# Mutating a minibinder against a Kandleria DUF1934 protein

The target was a DUF1934 domain-containing protein from Kandleria.

Target sequence: MRKKIYYKSLFDYGGQKDKIEYIELGTYIKEEEHQIRMSTKDGEMRIFYDDENVRLMHNQSMLRFKKGERILNHYKTVQGEIPLVSEVESLNHTKDTLRFIYHLYQGEAHVARVFLYVRMQEPGVYA

Starting binder sequence: DDFLAELSGDFGREFRAAWRSVDDEPSDEEAAMKRAIMRAIATGQEPPSGEKEIAVFRRLFPQ

In silico complex, binder last:
Amino acid sequence: MRKKIYYKSLFDYGGQKDKIEYIELGTYIKEEEHQIRMSTKDGEMRIFYDDENVRLMHNQSMLRFKKGERILNHYKTVQGEIPLVSEVESLNHTKDTLRFIYHLYQGEAHVARVFLYVRMQEPGVYA
Amino acid sequence: DDFLAELSGDFGREFRAAWRSVDDEPSDEEAAMKRAIMRAIATGQEPPSGEKEIAVFRRLFPQ
């Protein structure tokens, strides 16, 4: 199902904040889990989610999250894999939004706190 | 339309305040490369593969 997708991500790391925004025409699929797909200037992004789980996929890289659990991820780089532990702070969704706050750690070191907000809208006549 | 005004609760208040206050400009080239690396890691995107960015990455994650 085609949607106009507004993606906003806000990062807090090492006392610094940063943000990313994409506004793209993409696809929403609801089967066992929700799936958002969009092509961005940085590649194809897929977000899979349900009430307890999220998978953020971008090309060949993936981060996995589960409410109430710390999940070890092997984040791929050109130099190899970095072990990053993910932790969900909050995860909520409606029929047309996703609101997700998570943390990433390397060992015991806090790497980042991330807000992810996605809004999906019908791709009607938009000025 | 940014939809930020529609966000409710503690999520909405914190997100709106922080989003509007984020500076767009890194202070120097190394700061810009750190930003690019952290954006990739924080969002699950592919990491940057430029030679200078790989060097910065090794300093951030030496193990």

All structures and effects on binding described here were computed, and none was measured in an experiment.

## Step 1: Positions 40 and 57

The binder was mutated from A to I at position 40 and F to D at position 57. In helix 2, A40 had made a backbone hydrogen bond to target Y75, while F57 in helix 3 had rested against target T77 and I82.

Next to the starting design, which remained the reference, the variant was predicted to bind worse. The binder shifted, I40 met target T77, and D57 found no lasting partner. A charge may have suited the surface around target I82 poorly, although either mutation could have been responsible.

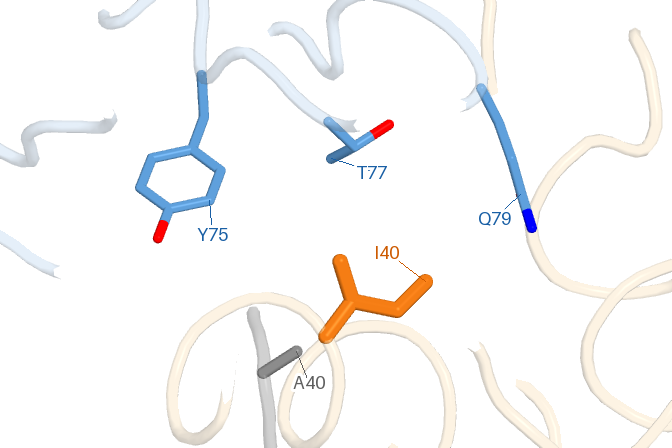
A to I at position 40, with the old side chain gray, the new one orange, and target Y75, T77 and Q79 blue. Each close-up shows one of several predicted models, with close polar atoms joined by dashes; a bond that most other predictions lack is treated as absent in the text.

## Step 2: Positions 4, 19 and 45

This step combined L to D at position 4, W to F at position 19 and Q to G at position 45. L4 had touched target K8, and W19 in helix 1 had covered target K8, L10, K19 and E21. The loop residue Q45 had lain against target H58 and hydrogen-bonded to Y22 and Y75.

In this variant, predicted recognition of the target was poorer. D4 and G45 only grazed the surface, while F19 lost target L10 and the backbone hydrogen bond to K19. All three mutations thinned the interface, so the cost may have been shared.

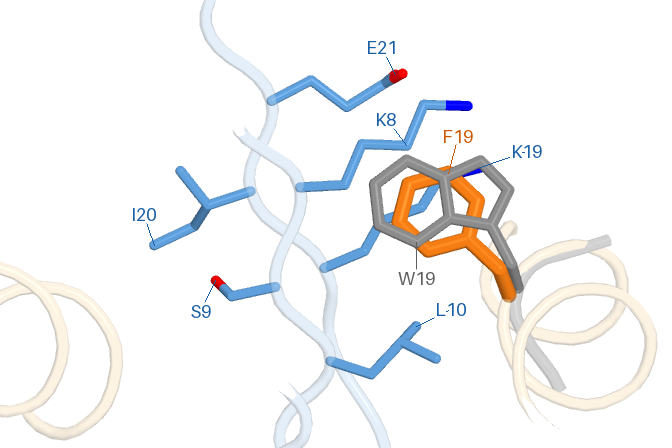
W to F at position 19, beside target K8, L10, K19 and E21.

## Step 3: Positions 7, 45 and 54

The mutations were L to W at position 7, Q to M at position 45 and I to T at position 54. L7 had contacted target R99 and Y117, Q45 target Y22, H58 and Y75, and I54 target V78 and Q79.

The variant was expected to bind about as strongly as the reference and was not kept. W7 added target F115, binder M45 traded the bond to target Y22 for contact with D42, and T54 lost target V78. Gains and losses may have cancelled.

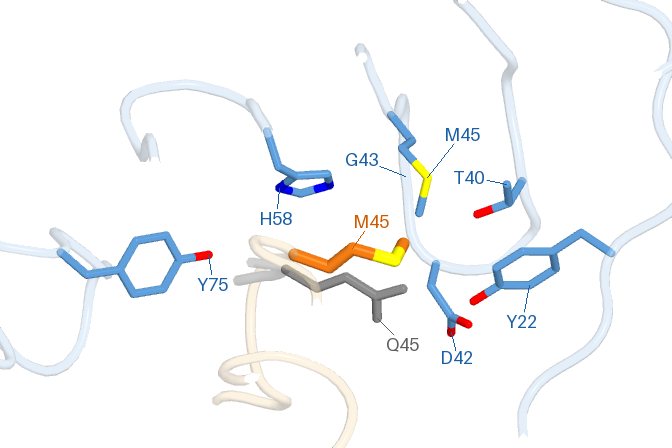
Q to M at position 45, near target Y22, D42, H58 and Y75.

## Step 4: Position 46

The loop after helix 2 was mutated from E to N at position 46. E46 had hydrogen-bonded to target N59 and, through its backbone, to target H58.

Introduced into the binder, the mutation left predicted affinity about the same, and the reference stood. The shorter, neutral N46 bonded to target S61 instead, apparently exchanging polar contacts of similar worth.

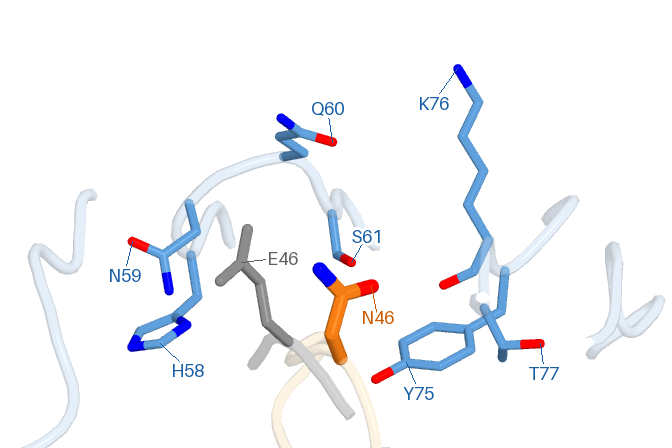
E to N at position 46, with target H58, N59 and S61.

## Step 5: Position 41

Helix 2 received I to V at position 41. I41 had leaned on target Y75 and formed a backbone hydrogen bond with it.

Per the model, the mutation probably boosted affinity, and this variant became the reference. V41 still touched target Y75, and binder F57 now did too, although positions 40 and 41 lost their hydrogen bonds to it. Removing one carbon may have let the binder settle more comfortably around the tyrosine ring.

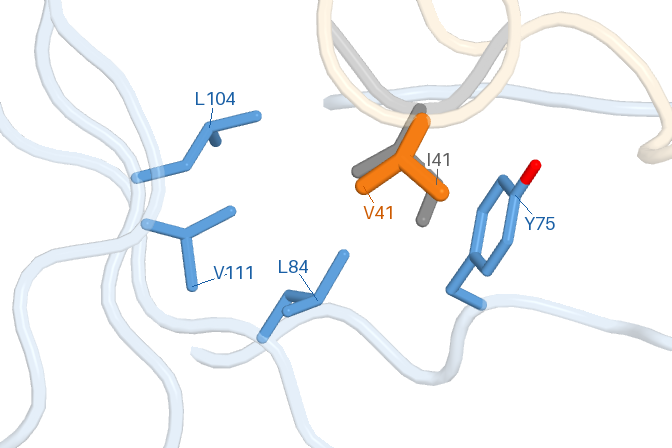
I to V at position 41, near target Y75, L84, L104 and V111.

## Step 6: Positions 43 and 45

This step paired T to M at position 43 with Q to M at position 45. T43 in helix 2 had touched only target F11, and Q45 had engaged target Y22, H58 and Y75.

Compared with the reference, the variant was predicted to bind better, and both mutations were carried forward. M43 reached target Y7, F11 and I20 and made a backbone hydrogen bond to H58. Binder M45 lay against target D42 and H58 and kept its backbone bond to Y75. The long, flexible M43 plausibly filled a hydrophobic patch beyond threonine's reach, but it was never tested alone.

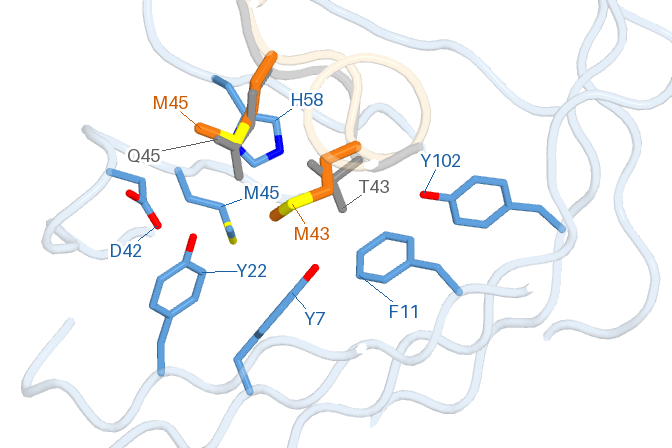
T to M at position 43 and Q to M at position 45, among target Y7, F11, Y22, D42 and H58.

## Step 7: Positions 35, 45 and 62

The mutations were R to E at position 35, M to Y at position 45 and P to Y at position 62. R35 had sat against target D18, binder M45 against target D42 and H58, and P62 had just brushed target Q106.

Predicted recognition of the target was far poorer. No reliable bound arrangement emerged, so there were no new contacts to interpret. Repulsion between E35 and target D18, or crowding by either tyrosine, could only be conjectured.

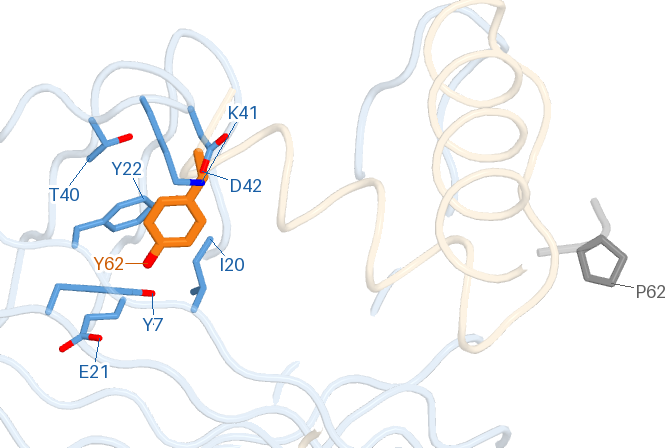
P to Y at position 62, with the variant overlaid on the earlier pose and target Y7, I20, Y22 and D42 drawn.

## Step 8: Positions 3 and 44

Two loops were mutated, by F to Y at position 3 and G to H at position 44. F3 had contacted target Y6, Y117 and R119, while G44 had skimmed target H58, S61, M62, L63 and Y75.

The variant probably bound less strongly, according to the model. Yet Y3 added target K8, and H44 pressed against target S61, M62, L63 and Y75, hydrogen-bonding to the M62 backbone. These gains did not explain the result. Perhaps the turn after helix 2 needed glycine's small size or backbone freedom.

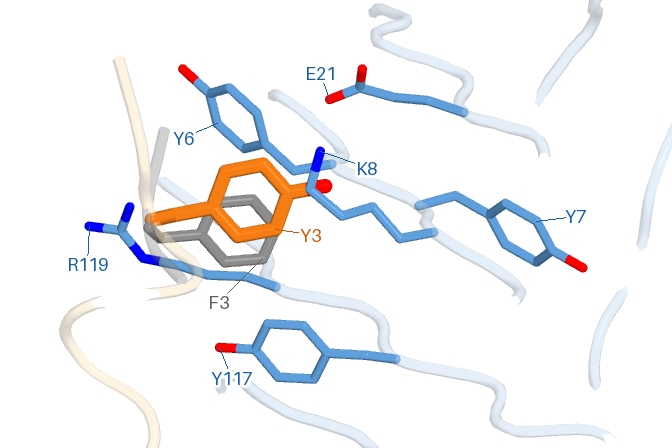
F to Y at position 3, beside target Y6, K8, Y117 and R119.

## Step 9: Positions 19, 39 and 60

This step combined W to I at position 19, R to Y at position 39 and L to S at position 60. W19 had spanned target K8, L10, K19 and E21. The contacts of R39 in helix 2 had included target F11, I20 and a salt bridge to D18. L60 had lacked a regular partner.

Together, the mutations severely compromised predicted affinity. I19 retained only target L10 and K19, Y39 bonded to target Y22 but lost the salt bridge, and S60 stayed unengaged. Losing the broad tryptophan ring and the charge pair were both plausible causes.

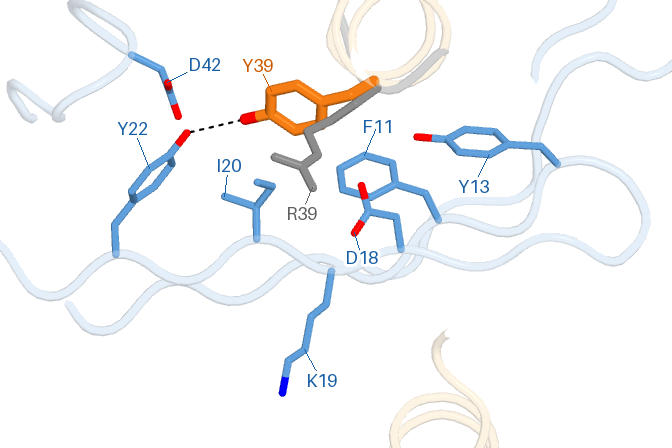
R to Y at position 39, near target F11, D18, I20 and Y22.

## Step 10: Position 57

Helix 3 received F to I at position 57, where the ring had rested on target Y75 and T77.

Per the model, this probably made little difference to affinity, and F57 was retained. I57 only grazed target I82, while binder R35 gained a salt bridge to target D18. The ring thus seemed dispensable, hinting that the loss in step 1 owed more to aspartate or to I40.

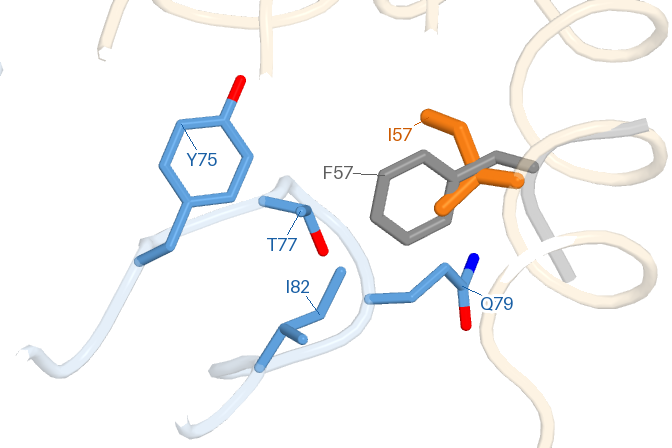
F to I at position 57, with target Y75, T77, Q79 and I82.

## Step 11: Positions 35, 54 and 61

The mutations were R to Y at position 35, I to L at position 54 and F to S at position 61. R35 had touched target D18, I54 target Q79, and F61 target I82, Q106 and V111.

Next to the reference, the variant was predicted to bind far worse. Y35 moved to target Y13, L54 made only glancing contact, and S61 let go of the target. Uncovering the largely nonpolar patch beneath F61 and removing a positive charge near target D18 may both have contributed.

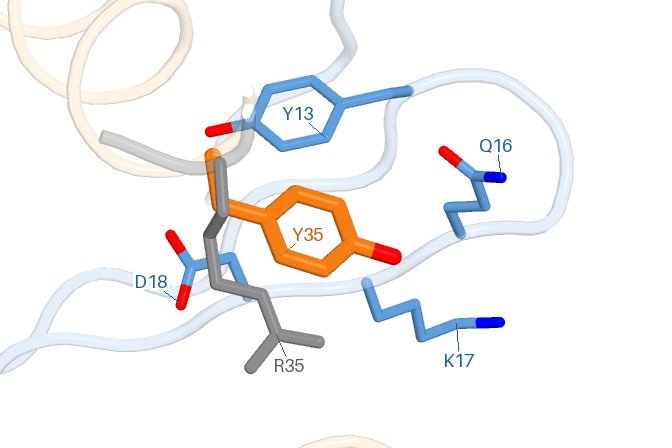
R to Y at position 35, beside target Y13, Q16, K17 and D18.

## Step 12: Positions 2 and 22

This step paired D to Y at position 2 with V to E at position 22. D2 had scarcely reached target K8, whereas V22, just after helix 1, had nestled against target K17, D18 and K19.

In this variant, modelled recognition was far poorer. Y2 had no stable partner, and E22 merely skirted target G15 and K17. Elsewhere, binder F11 lost target F115, and binder E14 approached the like-charged target E89. Glutamate may have been unwelcome beside target D18, unsettling the neighboring helix, though its effect was not isolated.

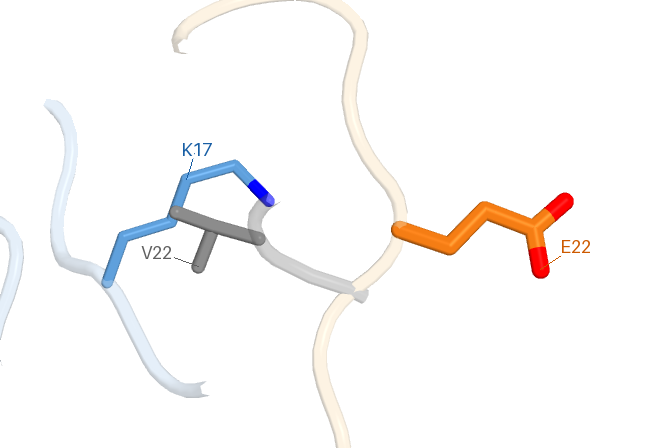
V to E at position 22 near target K17, with the old binder overlaid on the new pose.

## Step 13: Positions 15 and 40

The mutations were F to E at position 15 and A to Y at position 40. F15 in helix 1 had contacted target K8, F115 and Y117, and A40 had lightly touched target Y75.

The variant was expected to bind less strongly. E15 kept only target F115, and its neighbor E14 lost a salt bridge to target R113, while Y40 gained a hydrogen bond to target D42. Placing a carboxylate against an aromatic surface was a likely cost, but added bulk at position 40 could also have hurt.

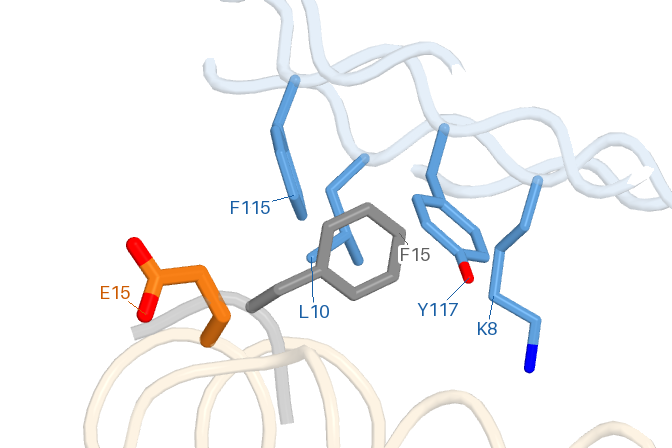
F to E at position 15, facing target K8, L10, F115 and Y117.

## Step 14: Position 1

The binder's N-terminus was mutated from D to Q at position 1. D1 had made only faint contact with target Y6.

With this mutation, predicted affinity was essentially conserved, and the reference stayed. Q1 brushed target Q121 and Y126, suggesting that this position contributed little with either residue.

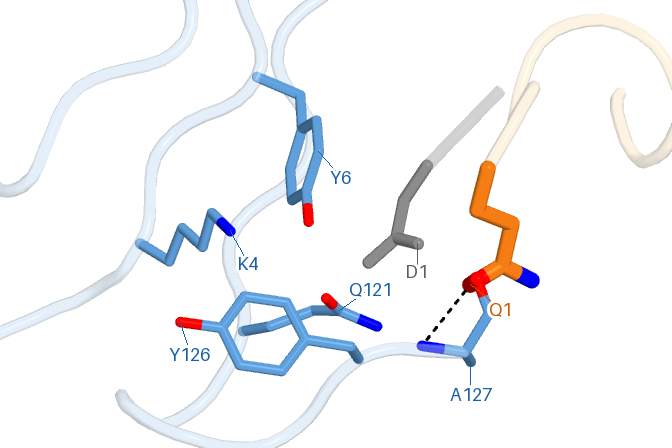
D to Q at position 1, near target Y6, Q121 and Y126.

## Step 15: Positions 15, 38 and 53

Each helix received one mutation: F to L at position 15, M to L at position 38 and E to A at position 53. F15 had lain against target K8, F115 and Y117, and M38 against target Y13. E53 had made no persistent contact.

Per the model, the combination probably raised affinity, and it became the reference. L15 sat on target L10 and F115, L38 kept target Y13, and A53 remained unengaged. Binder R35 also gained a salt bridge to target D18. Leucine may have seated helix 1 better, but this step could not apportion the credit.

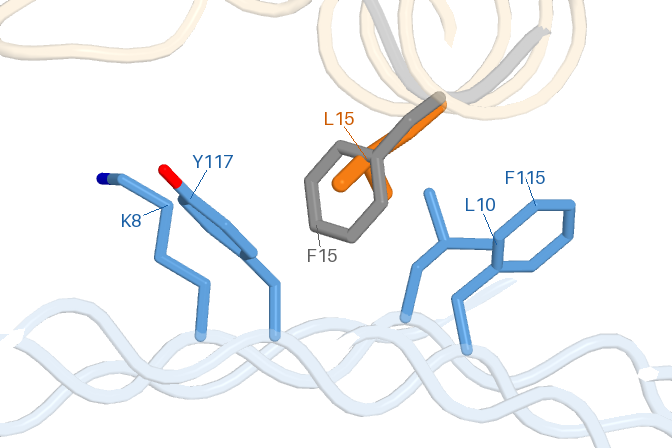
F to L at position 15, facing target K8, L10, F115 and Y117.

## Step 16: Position 15

A single mutation, L to F at position 15, restored the original residue where leucine had touched target L10 and F115.

Against the reference, the variant was predicted to bind worse, so L15 stayed. F15 kept both contacts and added target K8 and Y117. This comparison isolated a benefit of leucine, whose smaller, branched shape may have fitted better despite touching fewer residues.

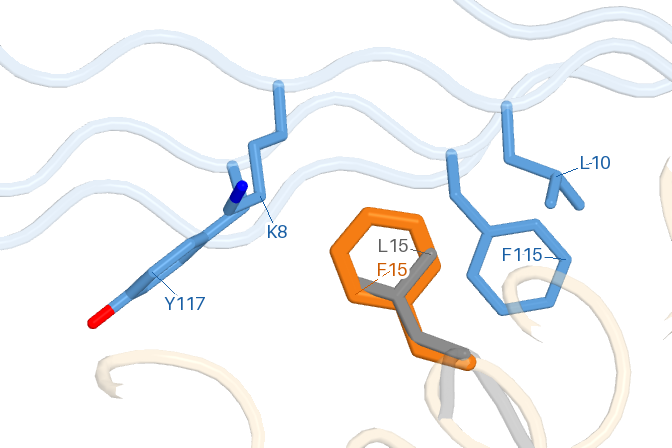
L to F at position 15, facing target K8, L10, F115 and Y117.

## What the predictions favored

The best design came from step 15 and was predicted to bind far better than the start, with a confidently modelled interface. It carried the new residues L15, L38, V41, M43, M45 and A53.

Final binder sequence: DDFLAELSGDFGRELRAAWRSVDDEPSDEEAAMKRAILRAVAMGMEPPSGEKAIAVFRRLFPQ

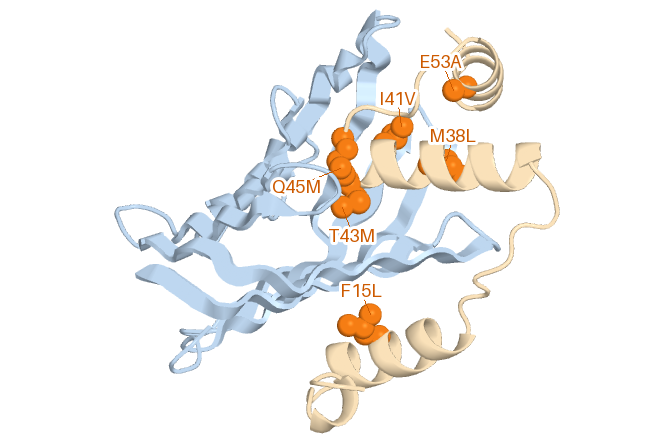
The final complex, with the target pale blue, the binder pale orange and the side chains that differ from the start as orange spheres.

Around helix 1, the predictions favored nonpolar side chains laid across the target's strands: binder F11 and L15 on target F115, a broad W19 over target K8, L10, K19 and E21, and a compact V22 beside target D18. In and after helix 2, they favored valine at position 41 against target Y75 and the methionine pair at 43 and 45, with M43 reaching target Y7, F11, I20 and Y22. Binder F61 covered target I82 and V111, while salt bridges joined binder R35 and R39 to target D18 and binder E14 to target R113.

The predictions disfavored variants with acidic residues at binder positions 15, 22, 35 or 57, smaller residues at 19 or 61, bulk at 40 or 44, or tyrosine replacing R35 or R39. Each of those warnings came from combined mutations and remained tentative. The cleanest evidence, at positions 15 and 41, favored slightly smaller hydrophobic side chains, and extra contacts alone did not ensure better predicted binding.